# Engineering an antibody against a cupin barrel protein

The antibody studied here covers a patch of loops and helices on the Cupin 2 conserved barrel domain-containing protein from unclassified candidate division Zixibacteria. This surface combines acidic side chains, exposed backbone and nonpolar residues. All structures and binding effects described below come from computation, and none has been measured at the bench.

Target sequence: MKLKKEEIPVALKLPVATFRVSEWDDMAVAYVKLAAGADATPLLEGLQGDKCQCPHWGYMLEGAIHVRYSNGDEEVCKAGEMFYWPAGHTVWVKEDTAFVEFSPKKELKKVYDHIGNKVASVS

Starting antibody Fv: VH: EVQLVESGGGLVQPGGSLRLSCAASGLKISLYDMSWVRQAPGKGLEWVSVFLTTGETNNADSVKGRFTISRDNSKNTLYLQMNSLRAEDTAVYYCARDIRYVGMDVWGQGTTVTVSS VL: DIQMTQSPSSLSASVGDRVTITCRASQSIGSYLNWYQQKPGKAPKLLIYAADNLLSGVPSRFSGSGSGTDFTLTISSLQPEDFAIYYCQESNAAPFTWTFGPGTKVDIK

Predicted starting complex, target first:
Amino acid sequence: MKLKKEEIPVALKLPVATFRVSEWDDMAVAYVKLAAGADATPLLEGLQGDKCQCPHWGYMLEGAIHVRYSNGDEEVCKAGEMFYWPAGHTVWVKEDTAFVEFSPKKELKKVYDHIGNKVASVS
Amino acid sequence: EVQLVESGGGLVQPGGSLRLSCAASGLKISLYDMSWVRQAPGKGLEWVSVFLTTGETNNADSVKGRFTISRDNSKNTLYLQMNSLRAEDTAVYYCARDIRYVGMDVWGQGTTVTVSS
Amino acid sequence: DIQMTQSPSSLSASVGDRVTITCRASQSIGSYLNWYQQKPGKAPKLLIYAADNLLSGVPSRFSGSGSGTDFTLTISSLQPEDFAIYYCQESNAAPFTWTFGPGTKVDIK
């Protein structure tokens, strides 16, 4: 089974972020595009530790993504690198960035629902 | 209720210093970009300074080298240290919560700074 | 640096009028354009973000449009409480600068 990027449904659309997600068995397969300056941090307020608790496995396609973990460690994942972001992370980008990620679908849905509610409740 | 309350404004002579405070309630300021925006009497809005969620800061060119933004997460308070004040710094100073994809959706009431001989 | 302009600088209108305000950026900002309303003696209030998204609680008579360099705020039927100054703002998260337009004053005719 395979999909072109354009065939993957848009599951979450924000002004600076597009998340295309398909569910294959118990895993979510995602293509993510972030515009320069996108920052997940405020959207995660209210989750455990104010961080994303959904683990992500993936591969960087374009640009670079900054990651901060619950223990305070930080790293930068660049185009051409495989990554693993365990539970307890937040991310931001300084340049246009694209990557694919694979996540447990139930945990990902919890995070996306939380983000959607945060955006809808702004003001 | 999400609220921002500025304080520390007043009358100061040119060359003087002031420190503004912005106390937040109903939000954790460490999770948001936090900005200072000023408005001179009868004039438009001017962005002054930002403290990013990353810990990085940036100042407008008009105040660079004179103003320093800082944050105390344990007190949930944003600060603006203003040094070498000039008459053109006379304004109402607002703090604002900034969400990059949304903008400045929460503002304080402002605190007035007057720089005069 | 991004420069923002607004047109007109002021206008007079009657209750019920359709009002259109334009904002222009000196270079493309995509859709990263916000609109604020400010009444005398009050802090600005965010109305619209990302060019065309209304904040919760903002009346549906307000709408935004545009992308790139040219943006428009429209009030479909002006109400007494809409007499204020309206500012556009670019929210360019990289390199993290924020530039407000000069404002457009909407007065009662």

Residues are numbered sequentially along each chain. At the outset, CDR-H1 covers target T41, P42, E45 and D50, while CDR-H2 reaches D39, R68, W92 and K94. CDR-H3 and the light chain share the target's P15–V16 loop and its C-terminal end, V122 and S123. Each design is built on, and compared with, the best one so far, called the current lead.

## The loop around target G37 and its neighbors

The first design makes the replacement light-chain A93->L in CDR-L3, where alanine has no steady contact with the target. Under this replacement, predicted affinity goes up, and the design becomes the current lead. The leucine only grazes target G37. It may fill space at the rim, but so light a contact does not fully explain the gain.

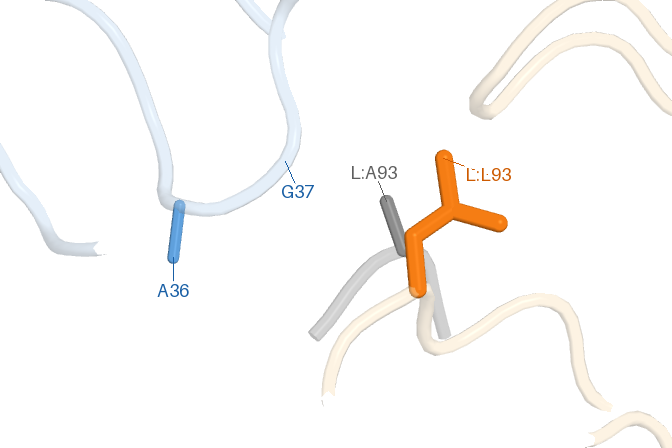
Light-chain A93->L, with the old side chain in gray, the new one in orange, and target A36 and G37 in blue. Throughout, dashed lines are the polar contacts of just the one model drawn; the text counts only contacts that most of the models share.

Heavy-chain Y32->F + Y101->F removes the hydroxyl from both tyrosines. In the current lead, Y32 rests against target P42 and E45 and hydrogen-bonds to E45; Y101 meets target V16, A36 and G37 and hydrogen-bonds to the A36 backbone. In silico, affinity is on par with the lead, which is kept. Both hydrogen bonds disappear, as do a backbone bond between heavy-chain K28 and target E45 and the contact of light-chain L55 with target S123. Yet F32 keeps its neighbors and F101 lies against target P15 and V16, suggesting that the rings matter more than their hydroxyls.

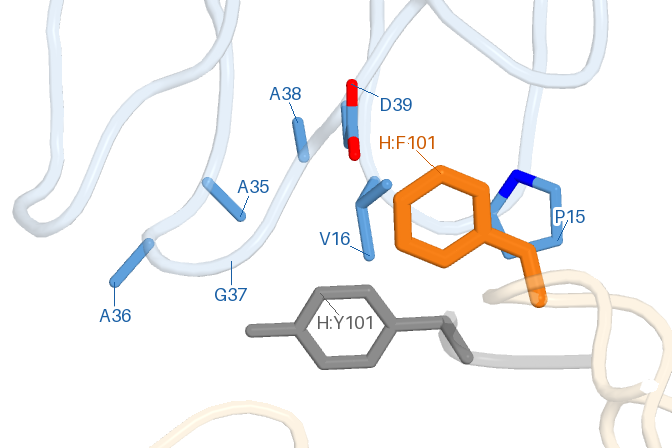
Heavy-chain Y101->F beside target P15, V16 and A35 through D39.

Heavy-chain Y32->S + T54->I removes the ring beside target P42 and E45 and enlarges the CDR-H2 residue touching target W92. With these replacements, predicted affinity falls sharply, and the lead stands. The antibody cannot be reliably placed on the target, so its new contacts are unknown. Serine is plausibly too small to replace the ring, although this design cannot separate the two changes.

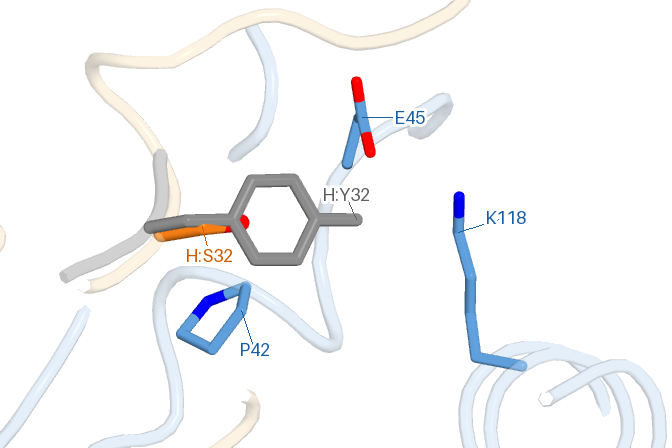
Heavy-chain Y32->S near target P42, E45 and K118.

Heavy-chain T54->P + Y101->L alters the threonine at target W92 and the tyrosine at target V16, A36 and G37. The variant is predicted to be far less able to bind and is set aside. No dependable complex emerges. Proline may distort CDR-H2, and leucine lacks the flat face of an aromatic ring; either could be responsible.

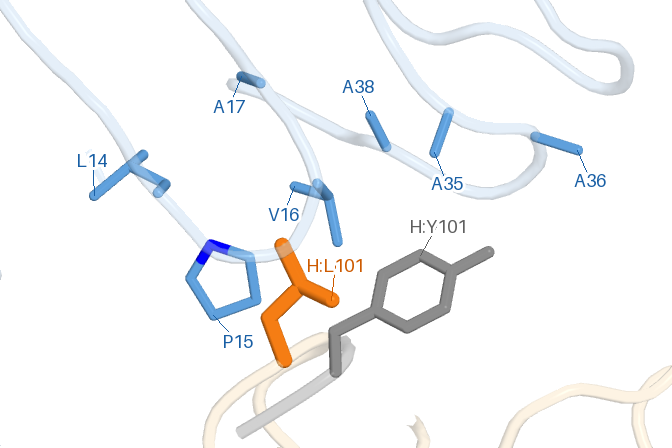
Heavy-chain Y101->L, laid onto the earlier design's pose, with target L14 through A17, A35, A36 and A38.

Heavy-chain Y101->N + D105->M changes the same tyrosine along with the CDR-H3 aspartate that touches target V122. Predicted binding moves downward, and the lead is unchanged. M105 still meets V122, but N101 retains only target V16. Light-chain L93 settles against target A36 and G37 without making up the difference. A small polar amide probably suits this nonpolar neighborhood poorly, though the methionine may also contribute.

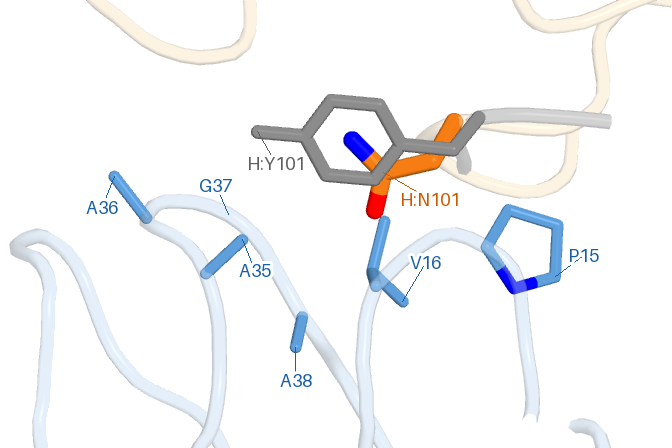
Heavy-chain Y101->N beside target P15, V16 and A35 through A38.

## The acidic patch and the loop around target P15

Heavy-chain L31->F + I99->T changes a CDR-H1 leucine nestled among target T41, E45 and D50, and a CDR-H3 isoleucine that brushes target V122. The pair appears strongly detrimental to modelled binding and is dropped. The binding geometry is uncertain. Phenylalanine may fit the leucine's niche poorly, or threonine may weaken the nonpolar support of CDR-H3.

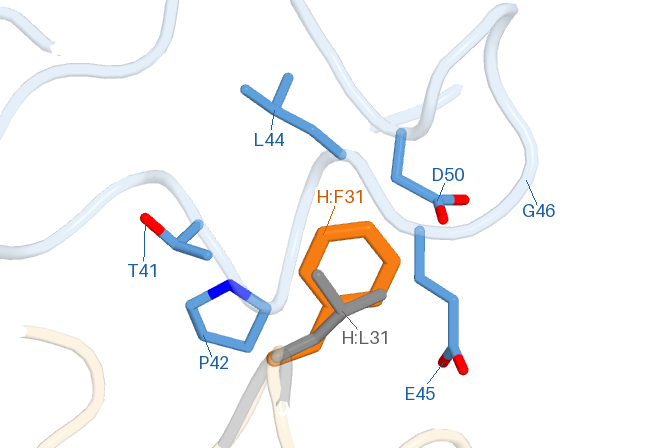
Heavy-chain L31->F, laid onto the earlier design's pose, among target residues including T41, E45 and D50.

Heavy-chain L31->V + light-chain Y49->R shortens that leucine and puts a charge in place of a framework ring that lies against target P15. Under these replacements, computed affinity goes down steeply, and neither is kept. No trustworthy structure shows why. Valine may fall short of the leucine's partners, while arginine gives up the favorable pairing of an aromatic ring with proline.

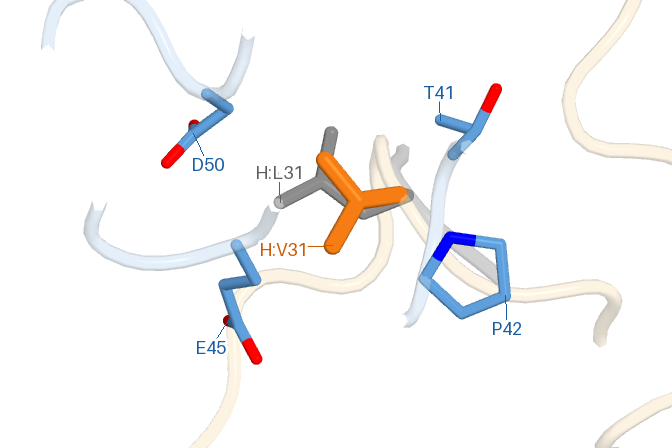
Heavy-chain L31->V with target T41, P42, E45 and D50.

Light-chain Y32->W enlarges a CDR-L1 ring that only skims target P15 and A35 in the current lead. In silico, affinity is about level with the lead, so tyrosine stays. Tryptophan presses against target P15 and V16, but light-chain Y49 and A50 lose P15, and heavy-chain Y101 loses target G37. The larger ring seems to gain contact at its neighbors' expense.

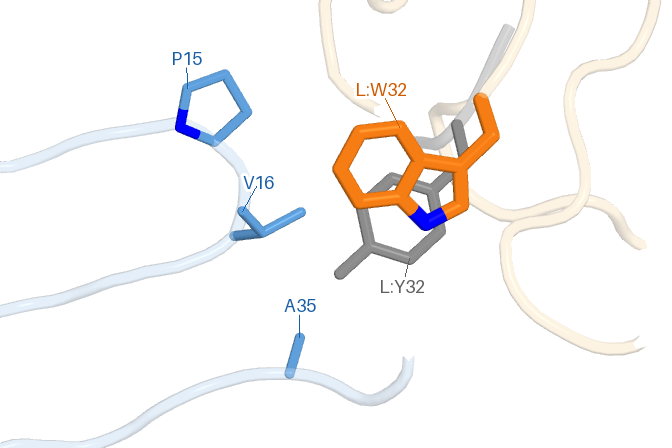
Light-chain Y32->W beside target P15, V16 and A35.

Heavy-chain L31->H + E56->D places a polar ring at the leucine's site among target T41, E45 and D50, and shortens a CDR-H2 glutamate in marginal contact with target K94. With this pair, expected affinity falls a long way, and the lead is retained. New contacts cannot be assigned. Histidine may match the site poorly in shape and polarity, and aspartate may be too short to reach the lysine.

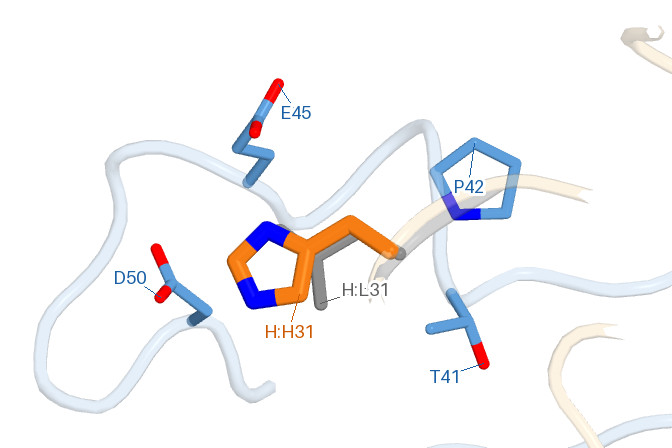
Heavy-chain L31->H with target T41, P42, E45 and D50.

Heavy-chain T53->V changes a CDR-H2 threonine that hydrogen-bonds to target D39 and touches T41. The variant is predicted to be much less able to bind, has no well-defined position on the target, and is discarded. Valine is nearly the shape of threonine, with a methyl in place of the hydroxyl. This lone replacement therefore suggests that target D39 needs a hydrogen-bond donor here.

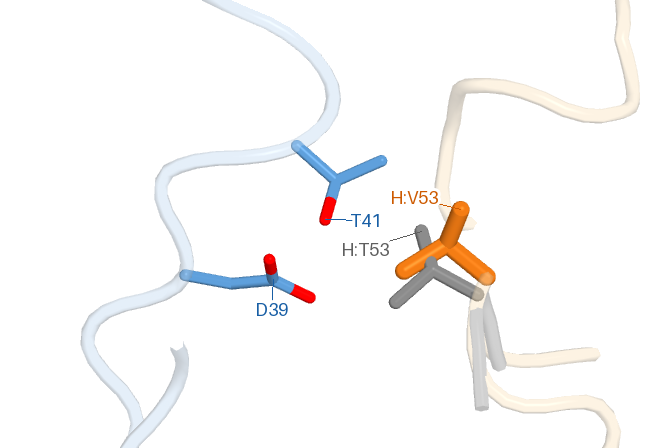
Heavy-chain T53->V beside target D39 and T41.

Heavy-chain L27->Y + L31->P alters CDR-H1 at L27, which just reaches target E45, and at L31, which meets target T41, E45 and D50. Computed binding turns sharply downward, and the lead remains. The complex is too uncertain to interpret, but proline restricts the backbone and tyrosine adds bulk, so either might reshape the loop.

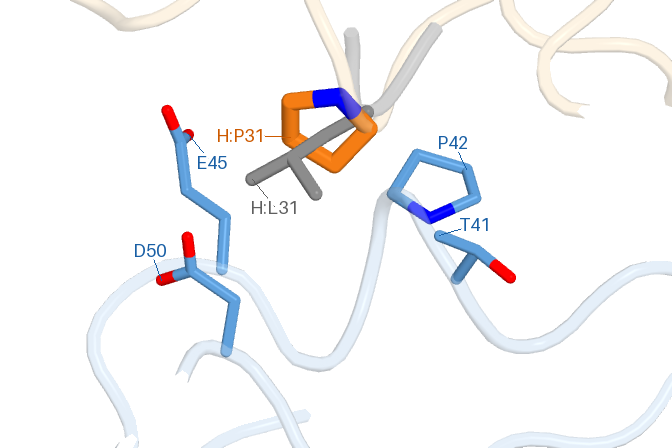
Heavy-chain L31->P with target T41, P42, E45 and D50.

## Target W92 and the base of CDR-H3

Heavy-chain T54->I + D105->S changes the threonine against target W92 and the aspartate against target V122. The pair appears beneficial to predicted binding, and this design becomes the current lead. I54 stays against W92, while S105 makes only faint contact with V122. Heavy-chain I99 now leans on target V122, and light-chain Y49 on target S123. Isoleucine may suit the tryptophan better, and a small neutral serine may let the target's end approach, but their shares cannot be separated. The result also points to heavy-chain Y32->S as the likelier liability in the earlier design containing I54.

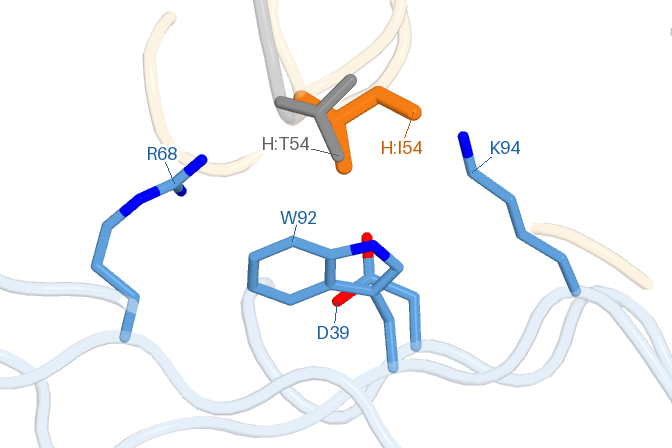
Heavy-chain T54->I among target D39, R68, W92 and K94.

Heavy-chain R97->V + light-chain L93->G replaces an arginine at the base of CDR-H3, lightly touching target V122, and the leucine that now rests on target G37. Under these replacements, predicted affinity goes down greatly, and both are rejected. No convincing bound arrangement is found. The arginine may support its loop, while glycine removes the leucine's contact and could loosen CDR-L3.

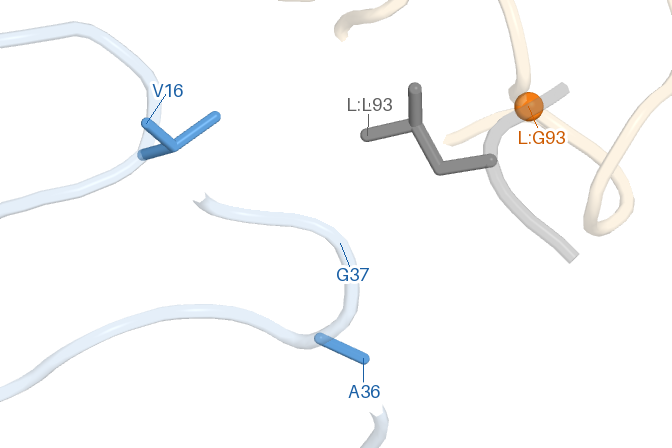
Light-chain L93->G, laid onto the earlier design's pose, with target V16, A36 and G37.

Heavy-chain R97->G + light-chain L93->G removes both of those side chains, next to target V122 and G37 respectively. In silico, affinity declines far below that of the current lead, which stays. Placement is again unreliable. Because both designs share light-chain L93->G, that replacement could explain both losses, as could the missing arginine.

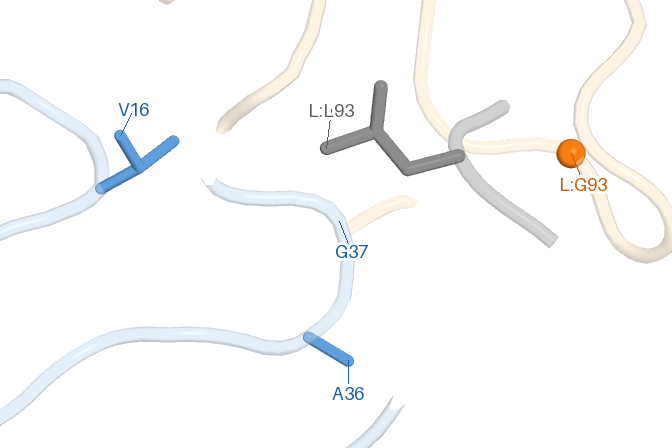
Light-chain L93->G in this variant, superimposed on the earlier design's pose near target V16, A36 and G37.

## The tips of the heavy-chain loops

Heavy-chain T53->S + Y101->F trims the threonine that hydrogen-bonds to target D39, and the tyrosine that touches target V16 and bonds to the A36 backbone. With these replacements, modelled affinity rises, and both enter the current lead. S53 keeps the D39 bond and touches target T41; F101 gives up its hydrogen bond and lies against target V16 and G37. Neither can be credited alone, but the contrast between serine and valine supports a need for the hydroxyl at heavy-chain position 53.

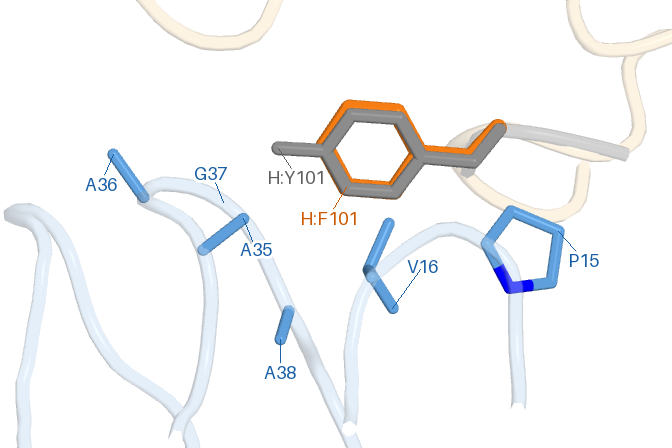
Heavy-chain Y101->F beside target P15, V16 and A35 through A38.

Heavy-chain L31->F + I54->V enlarges the leucine among target T41, E45 and D50 and shortens the isoleucine that contacts target W92 and forms a backbone hydrogen bond with R68. The variant is expected to be far less able to bind and is not carried forward. Its contacts cannot be established. Valine may cover W92 less well, but suspicion falls mainly on phenylalanine, since every design replacing heavy-chain L31 fares badly.

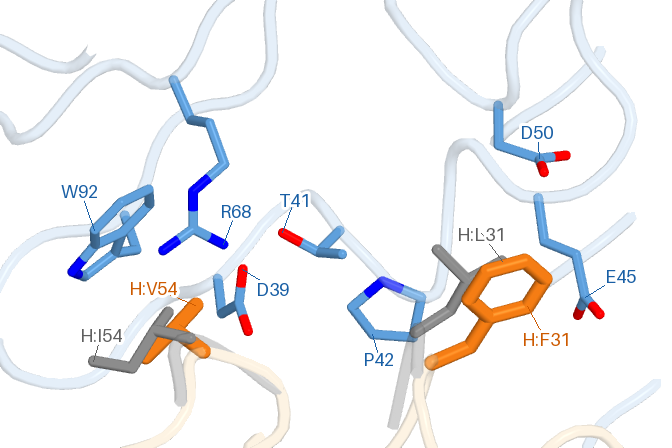
Heavy-chain L31->F + I54->V with target residues including T41, E45, D50, R68 and W92.

Heavy-chain F101->W + light-chain L55->A expands the ring at target V16 and G37 and shrinks the CDR-L2 leucine against target S123. Predicted binding moves upward, making this the current lead. W101 spreads across target L14, P15, V16, L43 and V119, while A55 scarcely reaches S123. Heavy-chain R97 now contacts target V122 and hydrogen-bonds to its backbone, and heavy-chain V102 meets target S123. Heavy-chain S53 loses target T41, and light-chain Y49 loses target P15. The broad indole probably fills a hydrophobic pocket, although the room freed by alanine may also help.

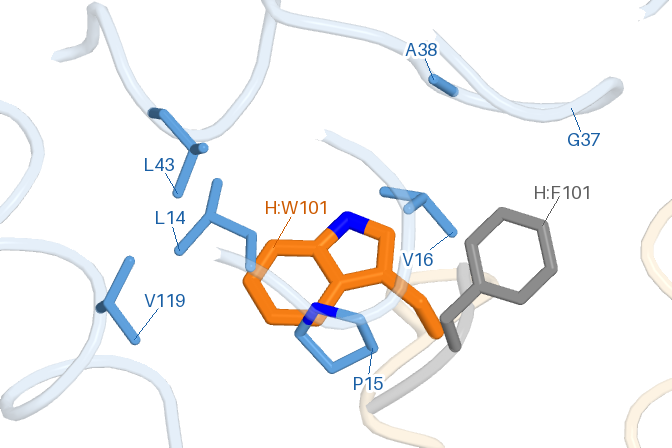
Heavy-chain F101->W among target L14, P15, V16, G37, A38, L43 and V119.

## What the target asks of a binder

This last design is the best overall and is predicted to bind far better than the starting antibody. It carries heavy-chain T53->S + T54->I + Y101->W + D105->S and light-chain L55->A + A93->L.

Final sequence: VH: EVQLVESGGGLVQPGGSLRLSCAASGLKISLYDMSWVRQAPGKGLEWVSVFLSIGETNNADSVKGRFTISRDNSKNTLYLQMNSLRAEDTAVYYCARDIRWVGMSVWGQGTTVTVSS VL: DIQMTQSPSSLSASVGDRVTITCRASQSIGSYLNWYQQKPGKAPKLLIYAADNLASGVPSRFSGSGSGTDFTLTISSLQPEDFAIYYCQESNLAPFTWTFGPGTKVDIK

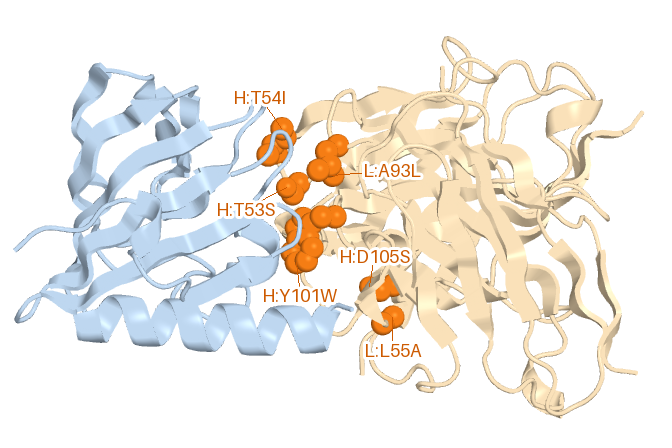
The final complex, with the target in pale blue, the antibody in pale orange, and side chains that differ from the start as orange spheres.

The predictions favor a large aromatic side chain at heavy-chain 101, facing target L14, P15, V16, L43 and V119. Over target T41, P42 and E45, they favor leucine at heavy-chain 31 and an aromatic ring at 32. Heavy-chain 53 does best with a small hydroxyl-bearing residue for target D39, and isoleucine at 54 suits target W92. Leucine is preferred to alanine at light-chain 93. Near the target's C-terminus, the favored combination keeps heavy-chain R97 and I99 and has small residues at heavy-chain 105 and light-chain 55. Salt bridges from heavy-chain K28, E56 and R100 to target D50, K94 and D39, respectively, appear in both the starting and final models, though none is tested alone.

The clearest thing to avoid is losing the hydroxyl at heavy-chain 53. The predictions also disfavor replacing heavy-chain L31 or R97, removing the ring at heavy-chain 32 or 101, and introducing proline at heavy-chain 54, arginine at light-chain 49 or glycine at light-chain 93. These further cautions come from paired replacements, so each is less certain on its own.